The starting design was a 76-residue helical minibinder, and the model could not seat it on its target with any confidence. That target was a Death-on-curing family protein from Methanomicrobiaceae, or possibly one domain of it. Every structure here was computed, and every verdict on binding is a prediction about the interface, not a measurement.

Target sequence: MVDLTVKMIIEVQIHIIMASKHQEDERTEGLVRDYGTLDYLVDEMNYINDSCTKAALMLHGIASRHPFYQGNKRTALAIAEIILMLEGGWYIAAEDEAIDLYVREVACYQHDLNEVKCWLQKNCQKM

Starting binder: QKEDIEEKYKEKIKGLRRLFNRVFGNSDEEFKEEAKKKFKEFEDNENSDKGIDFSQKLIAELMDLFMEEALKLFDQ

Predicted complex (target, then binder):
Amino acid sequence: MVDLTVKMIIEVQIHIIMASKHQEDERTEGLVRDYGTLDYLVDEMNYINDSCTKAALMLHGIASRHPFYQGNKRTALAIAEIILMLEGGWYIAAEDEAIDLYVREVACYQHDLNEVKCWLQKNCQKM
Amino acid sequence: QKEDIEEKYKEKIKGLRRLFNRVFGNSDEEFKEEAKKKFKEFEDNENSDKGIDFSQKLIAELMDLFMEEALKLFDQ
Repeated sequence: MVDLTVKMIIEVQIHIIMASKHQEDERTEGLVRDYGTLDYLVDEMNYINDSCTKAALMLHGIASRHPFYQGNKRTALAIAEIILMLEGGWYIAAEDEAIDLYVREVACYQHDLNEVKCWLQKNCQKM
Repeated sequence: QKEDIEEKYKEKIKGLRRLFNRVFGNSDEEFKEEAKKKFKEFEDNENSDKGIDFSQKLIAELMDLFMEEALKLFDQ
């Protein structure tokens, strides 16, 4: 397993923001609003053995707690996908539009952690 | 056998393409063209006895492409 760190989460956000053409993303690469959330999520992941649960933790935690000024939804999804793919050999087998809608609902507090875990279990397939 | 393998590949390639585009900014067309090139290479070397190995080899090469770019991210 790749050891996920706060630095690695921030690096992923930086790349997402630098690739973005959205005006609201300008100059927000690497800007962390709440380091405590990132520290908490990484620490909690160390007590989880299941890749789907780890991915759910990161997706839910980053999307709903908003540790960044921009890119929280995109970063949350990317980190979850990295964990699923590299650690578990899973990918999210749903349409892009359905994934984007679901992540937006998570960011708007419409799903708790257990619901996100169940959604990933339902929608992920082995590579 | 080849058609079944292509359907399984379509879903797996979609996941890889999504992650790659999200992190590295590649367009769907760029990844699609790269996947087509890898798939055609496998077709030119197709053997019916290698159907499952053919799928696994294509996935491995696409994963290597992704891992090379991802490692640049983590080696900063």

Trial 1 made K8D/R22N, replacing two positively charged residues in the binder's first helix. With no reliable pose, neither had partners that could be named. The variant was more likely to bind, by the model, and became the best design so far. Asp8 only grazed the target's Tyr91 and Gln125, and Asn22 only grazed its Ile16, Leu77, Ala78 and Glu81. Such faint contacts do not explain the gain, and neither substitution can be credited alone.

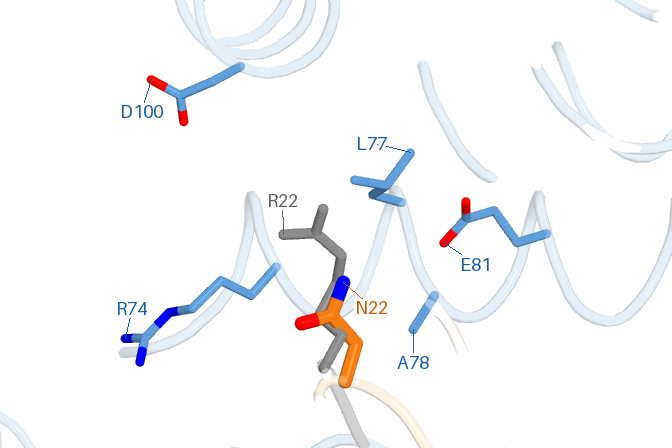
R22N near the target's Leu77, Ala78 and Glu81, with the old side chain gray, the new one orange and target residues blue. Here and below, any dashes link polar atoms that lie close in one sampled model; a bond that most other predictions lack is treated as absent in the text.

Trial 2 made G15A in the same helix, where glycine had no consistent contact with the target. This was predicted to be beneficial and was carried forward. The new methyl group packed against the target's Tyr91. Alanine also favors a helix more than glycine does, so it may have steadied the binder while adding a contact.

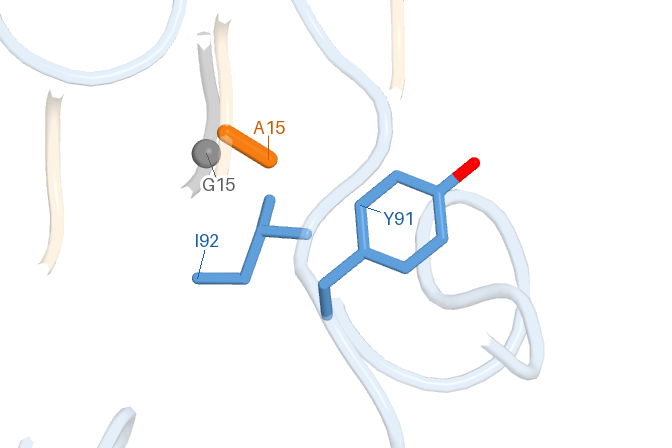
G15A beside the target's Tyr91 and Ile92.

Trial 3 tested D8V/L19Y. The binder's Asp8 had been skimming the target's Tyr91 and Gln125, while Leu19 lay against its Glu81. The pair was predicted to be neutral and was not kept. Val8 hardly reached Tyr91, Tyr19 spread across the target's Glu81, Ile82 and Met85, and the binder's Glu11 gained a hydrogen bond to Tyr91. Added contacts need not add up to a better prediction.

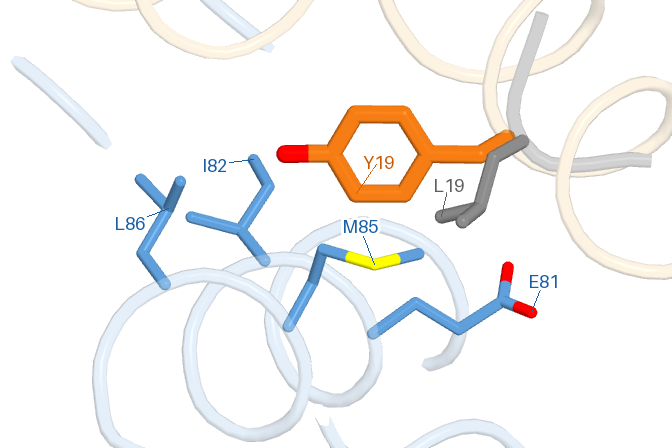
L19Y with the target's Glu81, Ile82, Met85 and Leu86.

Trial 4 combined K12E/F74L. The binder's Lys12 rested on the target's Tyr91 and Met127 and hydrogen-bonded to the Met127 backbone. Phe74, in the binder's third helix, sat among the target's Val2, Met8, Ile82 and Leu86. The result was a predicted loss. Glu12 kept the packing but not the hydrogen bond, and Leu74 reached only Met8, so either a missing polar anchor or an underfilled hydrophobic site could have been responsible.

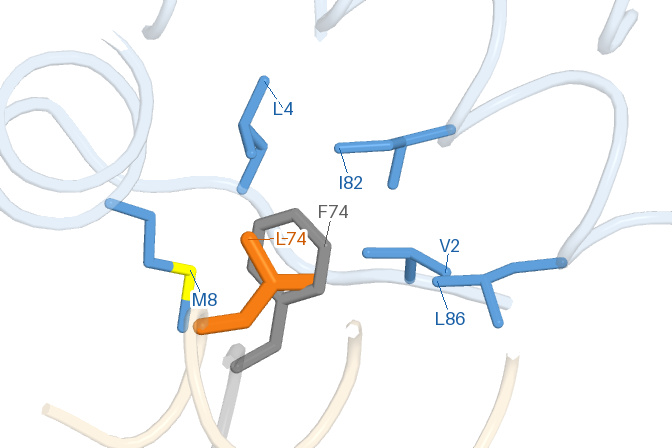
F74L among the target's Val2, Leu4, Met8, Ile82 and Leu86.

Trial 5 made K12Y/M63F, changing the same lysine along with a third-helix methionine that touched the target's Met85 and Met127. This variant was expected to be a weaker binder. Tyr12 packed without the backbone hydrogen bond, and Phe63 traded the target's Met127 for Gly89. The binder's Leu16, Leu19 and Val23 each lost a partner, though Val23 and Asn26 found new ones. The bulky rings may have shifted how the helices sat.

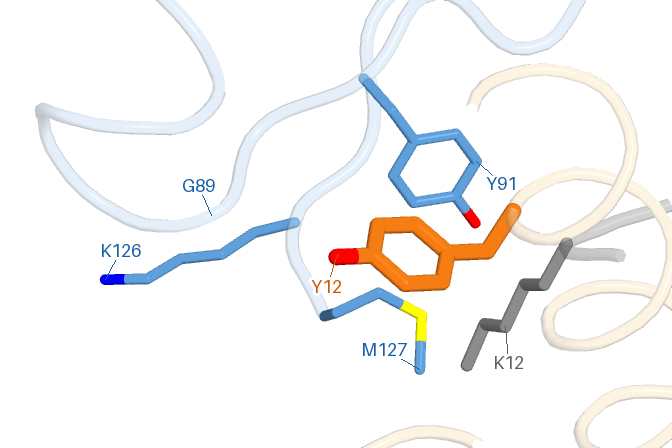
K12Y near the target's Gly89, Tyr91, Lys126 and Met127.

Trial 6 tested D8N/R18M. Whereas Asp8 was peripheral, the binder's Arg18 formed salt bridges with the target's Glu81 and Asp96, hydrogen-bonded to its Ile92 backbone and packed on its Ile99. The pair was predicted to be deleterious. Asn8 gained hydrogen bonds to the target's Tyr91 and Gln125, but Met18 merely brushed Glu81. Removing the positive charge between two acidic side chains is the likelier cause, although it was not tested alone.

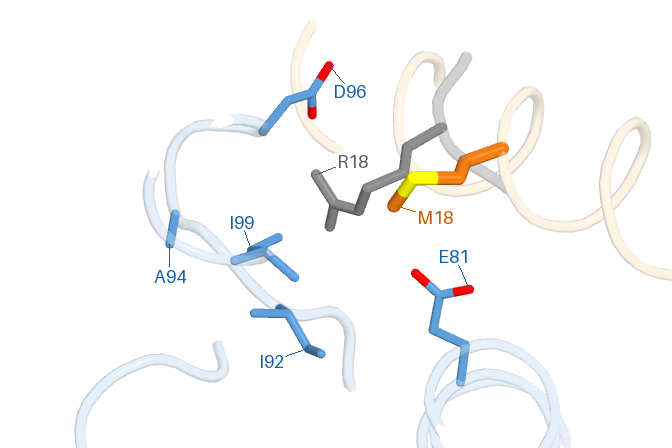
R18M with the target's Glu81, Ile92, Asp96 and Ile99.

Trial 7 made K14Q, at a first-helix lysine that formed a salt bridge with the target's Glu95. It was predicted to be tolerated, without improving on the best design so far. Gln14 packed against the target's Asp96 and hydrogen-bonded to it, so one polar interaction may have stood in for the other.

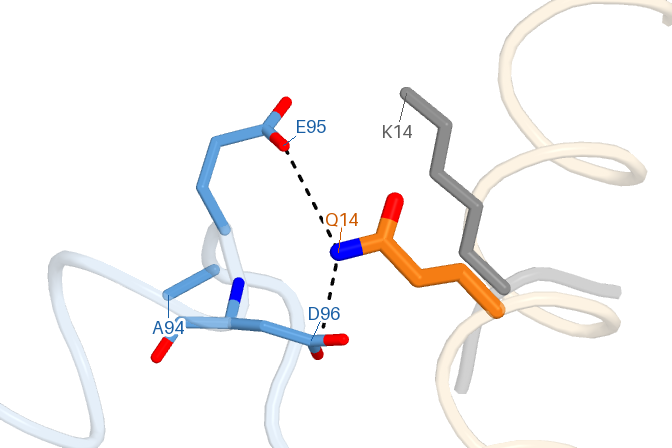
K14Q beside the target's Ala94, Glu95 and Asp96.

Trial 8 paired A15Y/L19E, at binder residues resting on the target's Tyr91 and Glu81, respectively. By the model, this design was less likely to bind. Tyr15 still packed on Tyr91, while Glu19 placed a negative charge close to Glu81. The binder's Arg18 also lost the target's Ile92 and Ile99, though it gained packing on Asp96. Charge repulsion, crowding by the tyrosine or both may have disturbed this region.

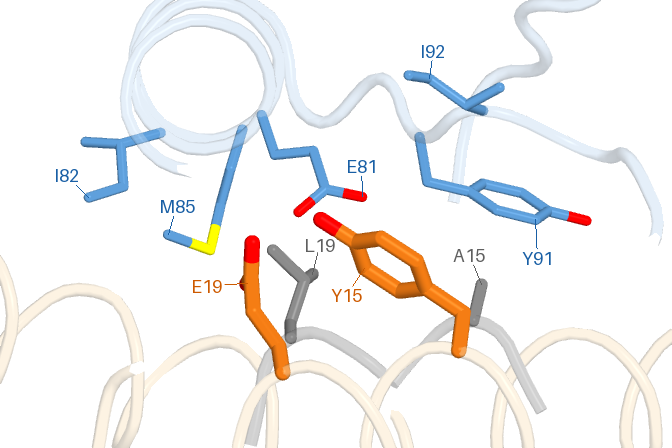
A15Y/L19E with the target's Glu81, Ile82, Met85, Tyr91 and Ile92.

Trial 9 made A70D/F74Y in the third helix, where Ala70 touched the target's Leu86 and Phe74 occupied the hydrophobic site around its Met8 and Ile82. A large predicted loss followed, and the model could no longer place the binder confidently. There were thus no new contacts to read, but burying a carboxylate and a hydroxyl against nonpolar side chains would plausibly be costly.

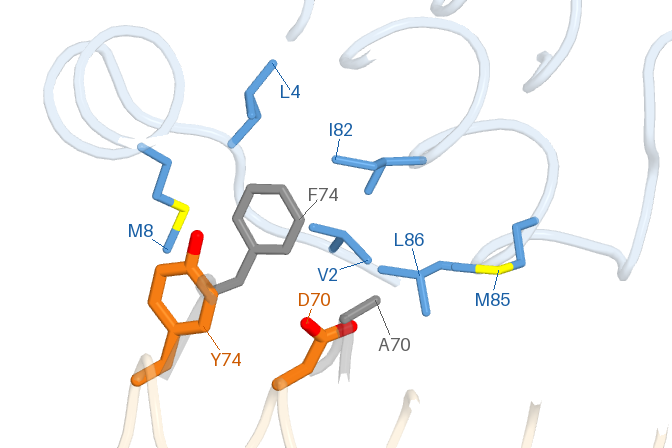
A70D/F74Y laid onto the earlier design's pose, near the target's Met8, Ile82, Met85 and Leu86.

Trial 10 tested N26A in the loop after the binder's first helix, where the asparagine packed on the target's Met18. The substitution was predicted to be damaging. Ala26 made no lasting target contact, and farther away the binder's Lys12 lost its hydrogen bond while Asn22 gained one to the target's Glu81. Asparagine may have helped both to shape the loop and to hold it against the target.

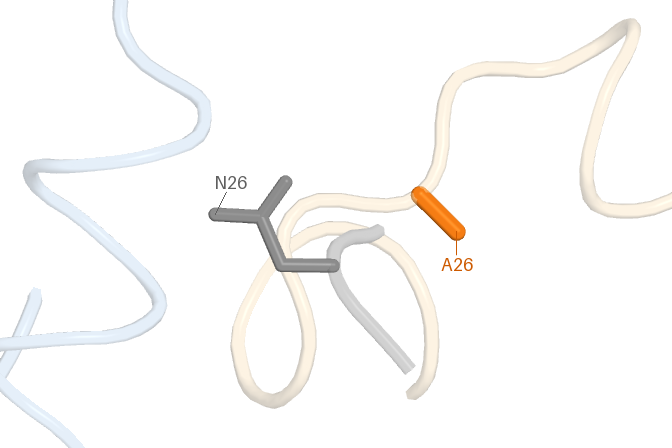
N26A, with the old binder laid onto the new pose and no target residue close enough to be drawn.

Trial 11 made N26V/F74D, replacing that loop contact with the target's Met18 together with the ring in its hydrophobic site. The model expected a weaker binder. Val26, like alanine, found no steady partner, and Asp74 only skirted the target's Asp3, Thr5 and Met8. Both positions gave up packing, and a short, charged side chain seems poorly suited to replace the ring.

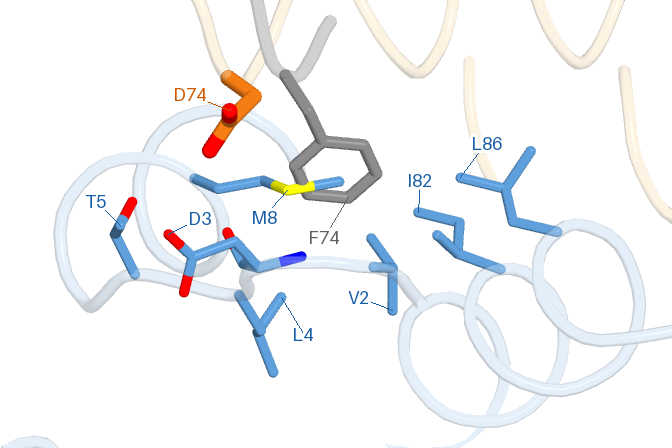
F74D near the target's Asp3, Thr5, Met8, Ile82 and Leu86.

Trial 12 made K12V alone, at the lysine that packed on the target's Tyr91 and Met127 and bonded to the latter's backbone. This brought a predicted loss. Val12 kept both packing partners but could not make the hydrogen bond, and the binder's Leu16 came away from Met127. As glutamate and tyrosine had also lacked that bond, lysine's long reach and terminal amino group probably mattered.

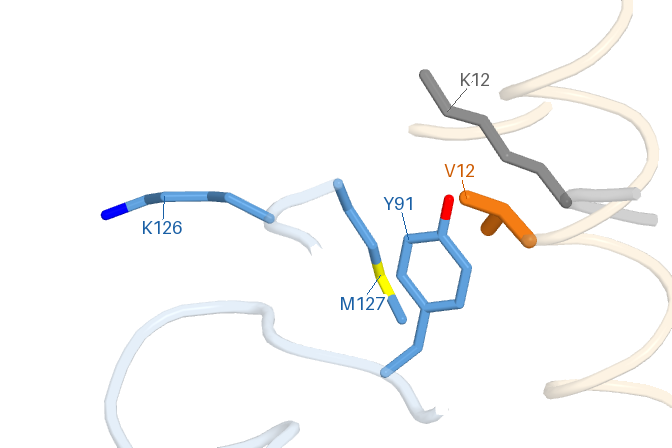
K12V beside the target's Tyr91, Lys126 and Met127.

Trial 13 tested L73I near the end of the third helix, where leucine touched the target's His15. The variant was expected to be a much stronger binder and became the best design so far. Ile73 packed on the target's Glu11 and Val12 as well as His15. The binder's Asn26 gained a backbone hydrogen bond to His15 and packing on the target's Ala19, and Arg18 added packing on Asp96. Isoleucine is the same size as leucine but branches nearer the backbone, a shape that apparently fitted this target helix better and let the loop settle.

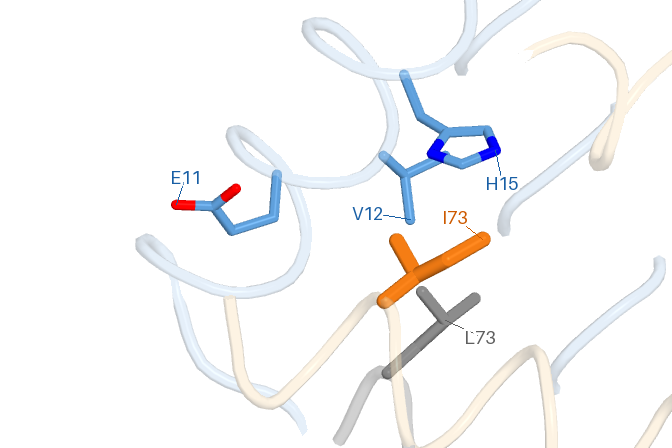
L73I against the target's Glu11, Val12 and His15.

Trial 14 made A70L, at an alanine that now rested on the target's Ile82. The prediction was essentially unchanged, and alanine stayed. Leu70 packed on the same residue, while the binder's Leu19 and Val23 lost contacts with the target's Glu81 and Ile82, respectively. There seemed to be room for a larger nonpolar group, but no reward for it.

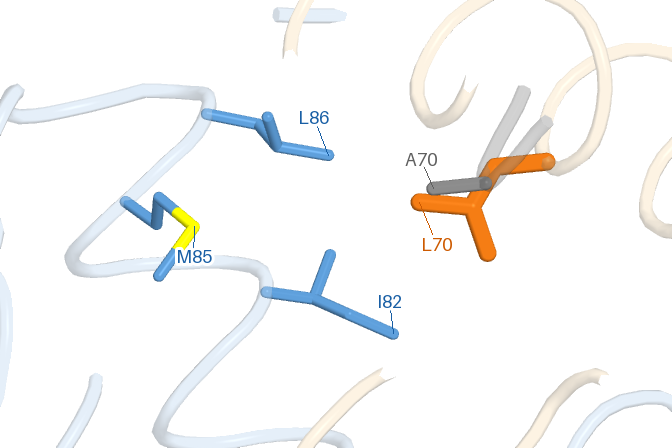
A70L near the target's Ile82, Met85 and Leu86.

Trial 15 combined K12A/K14Q, replacing the lysines that bonded to the target's Met127 backbone and Glu95. The pair was predicted to be strongly deleterious. Ala12 packed without the hydrogen bond, Gln14 again turned to the target's Asp96, and the binder's Val23 left the target's Ala78 and Ile82 for Ile16. Since K14Q had been neutral alone, suspicion falls on K12A, although that earlier test preceded L73I.

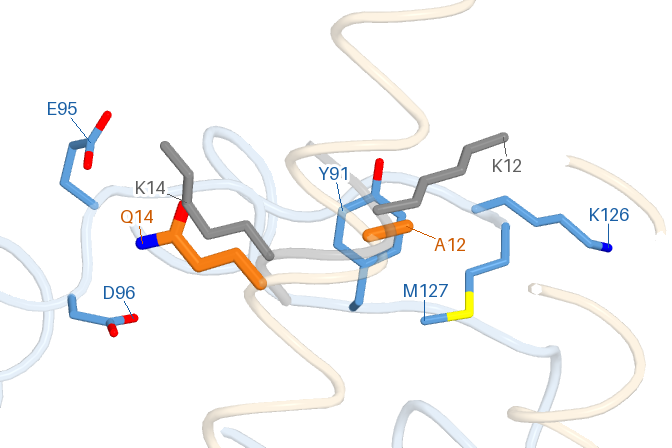
K12A/K14Q with the target's Tyr91, Glu95, Asp96 and Met127.

Trial 16 made G25A/S27N in the binder's loop. Gly25 lightly touched the target's His15 and Ala19, while Ser27 hydrogen-bonded to His15 through both backbone and side chain. The variant was far less likely to bind, by the model. Ala25 barely met Ala19, Asn27 barely met His15, and the binder's Asn26 lost its hold on His15 too. The loop may have needed glycine's flexibility, serine's short hydroxyl side chain or both.

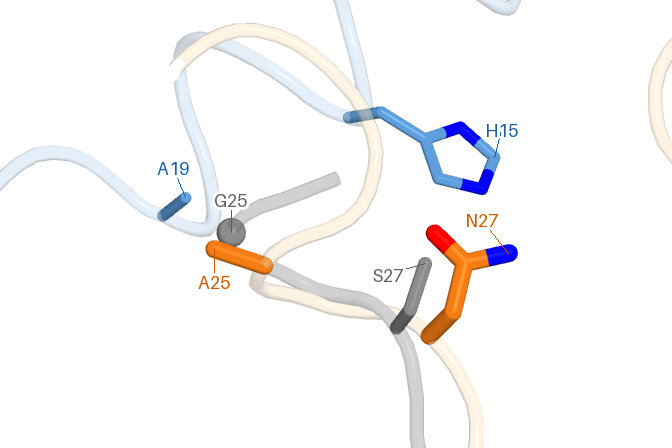
G25A/S27N beside the target's His15 and Ala19.

Trial 17 tested F74Y alone, at a ring now surrounded by the target's Leu4, Met8, Val12 and Ile82. Adding this one hydroxyl was predicted to be very damaging. Tyr74 retained only Met8, and the binder's Asn26 lost its hydrogen bond to the target's His15 and its contact with Ala19. The site probably could not accommodate the longer, more polar side chain, which may also have contributed in trial 9.

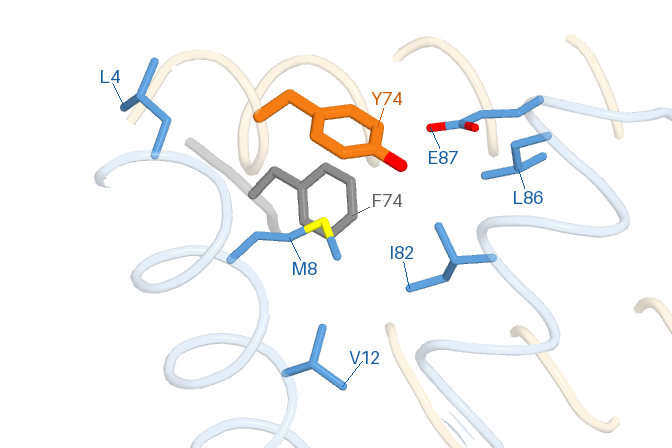
F74Y among the target's Leu4, Met8, Val12, Ile82 and Leu86.

Trial 18 made N22E, at a binder residue only loosely touching the target's Ile16, Leu77 and Glu81. It was predicted to be neutral and was not kept. Glu22 came close to the like charges of the target's Glu81 and Asp100, and the contacts do not explain why this carried no apparent cost.

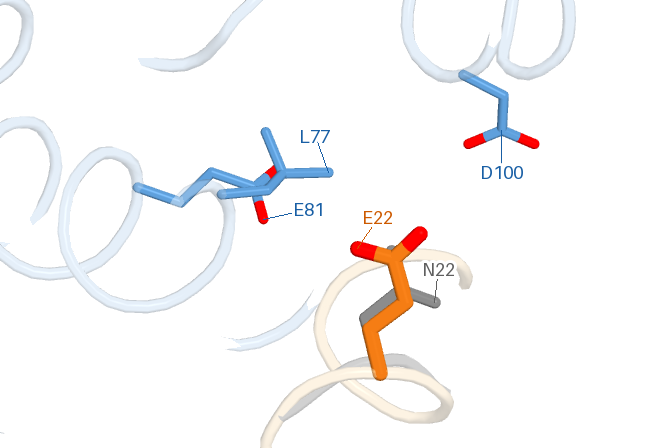
N22E near the target's Leu77, Glu81 and Asp100.

Trial 19 made F74W, again at the ring enclosed by the target's Leu4, Met8, Val12 and Ile82. The outcome was a large predicted loss. Trp74 still packed extensively, exchanging the target's Val12 for Val2, but the binder's Asn26 lost its hydrogen bond to His15, and its Met63 and Phe66 lost the target's Gly89 and Met85, respectively. The larger ring may have levered the third helix out of position.

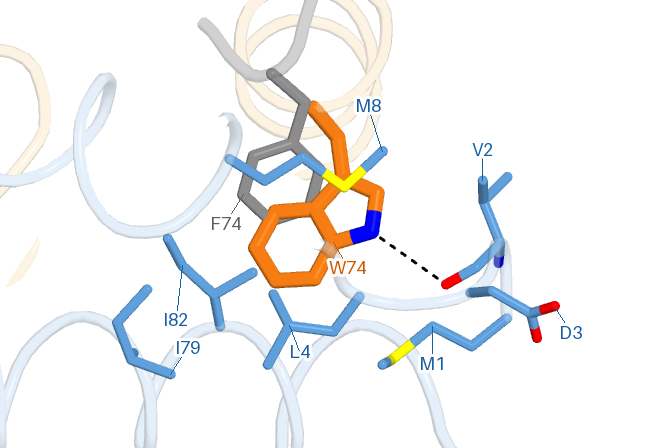
F74W among the target's Val2, Leu4, Met8 and Ile82.

The best design overall came from trial 13 and carried K8D/G15A/R22N/L73I. It had a confidently modelled interface and was expected to be a much stronger binder than the starting design.

Final binder: QKEDIEEDYKEKIKALRRLFNNVFGNSDEEFKEEAKKKFKEFEDNENSDKGIDFSQKLIAELMDLFMEEALKIFDQ

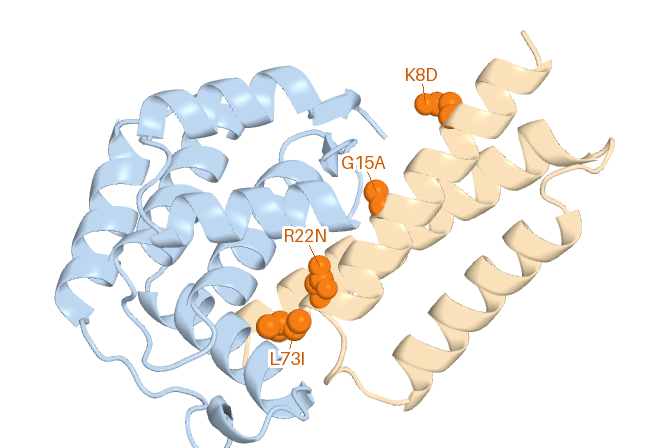
The final complex, with the target pale blue, the binder pale orange and the side chains that differ from the start shown as orange spheres.

For this target, the predictions favor a nonpolar third helix with closely fitted side chains. Binder position 74 prefers phenylalanine against the target's Leu4, Met8, Val12 and Ile82, and position 73 prefers isoleucine against its Glu11, Val12 and His15. The binder's Met63, Phe66 and Met67 cover the target's Met85, and position 70 accepts alanine or leucine.

On the first helix, the predictions favor lysine at 12 to reach the target's Met127 backbone, alanine at 15 against its Tyr91 and, from a paired trial, arginine at 18 between its Glu81 and Asp96. In the loop they favor keeping Gly25, Asn26 and Ser27 by the target's His15. Binder positions 14 and 22 appear more forgiving. The changes to avoid are a larger or more polar ring at 74 and replacement of Lys12 or Asn26, and probably also a smaller side chain at 74 or an acid at 19, 70 or 74, though these were only tried in pairs.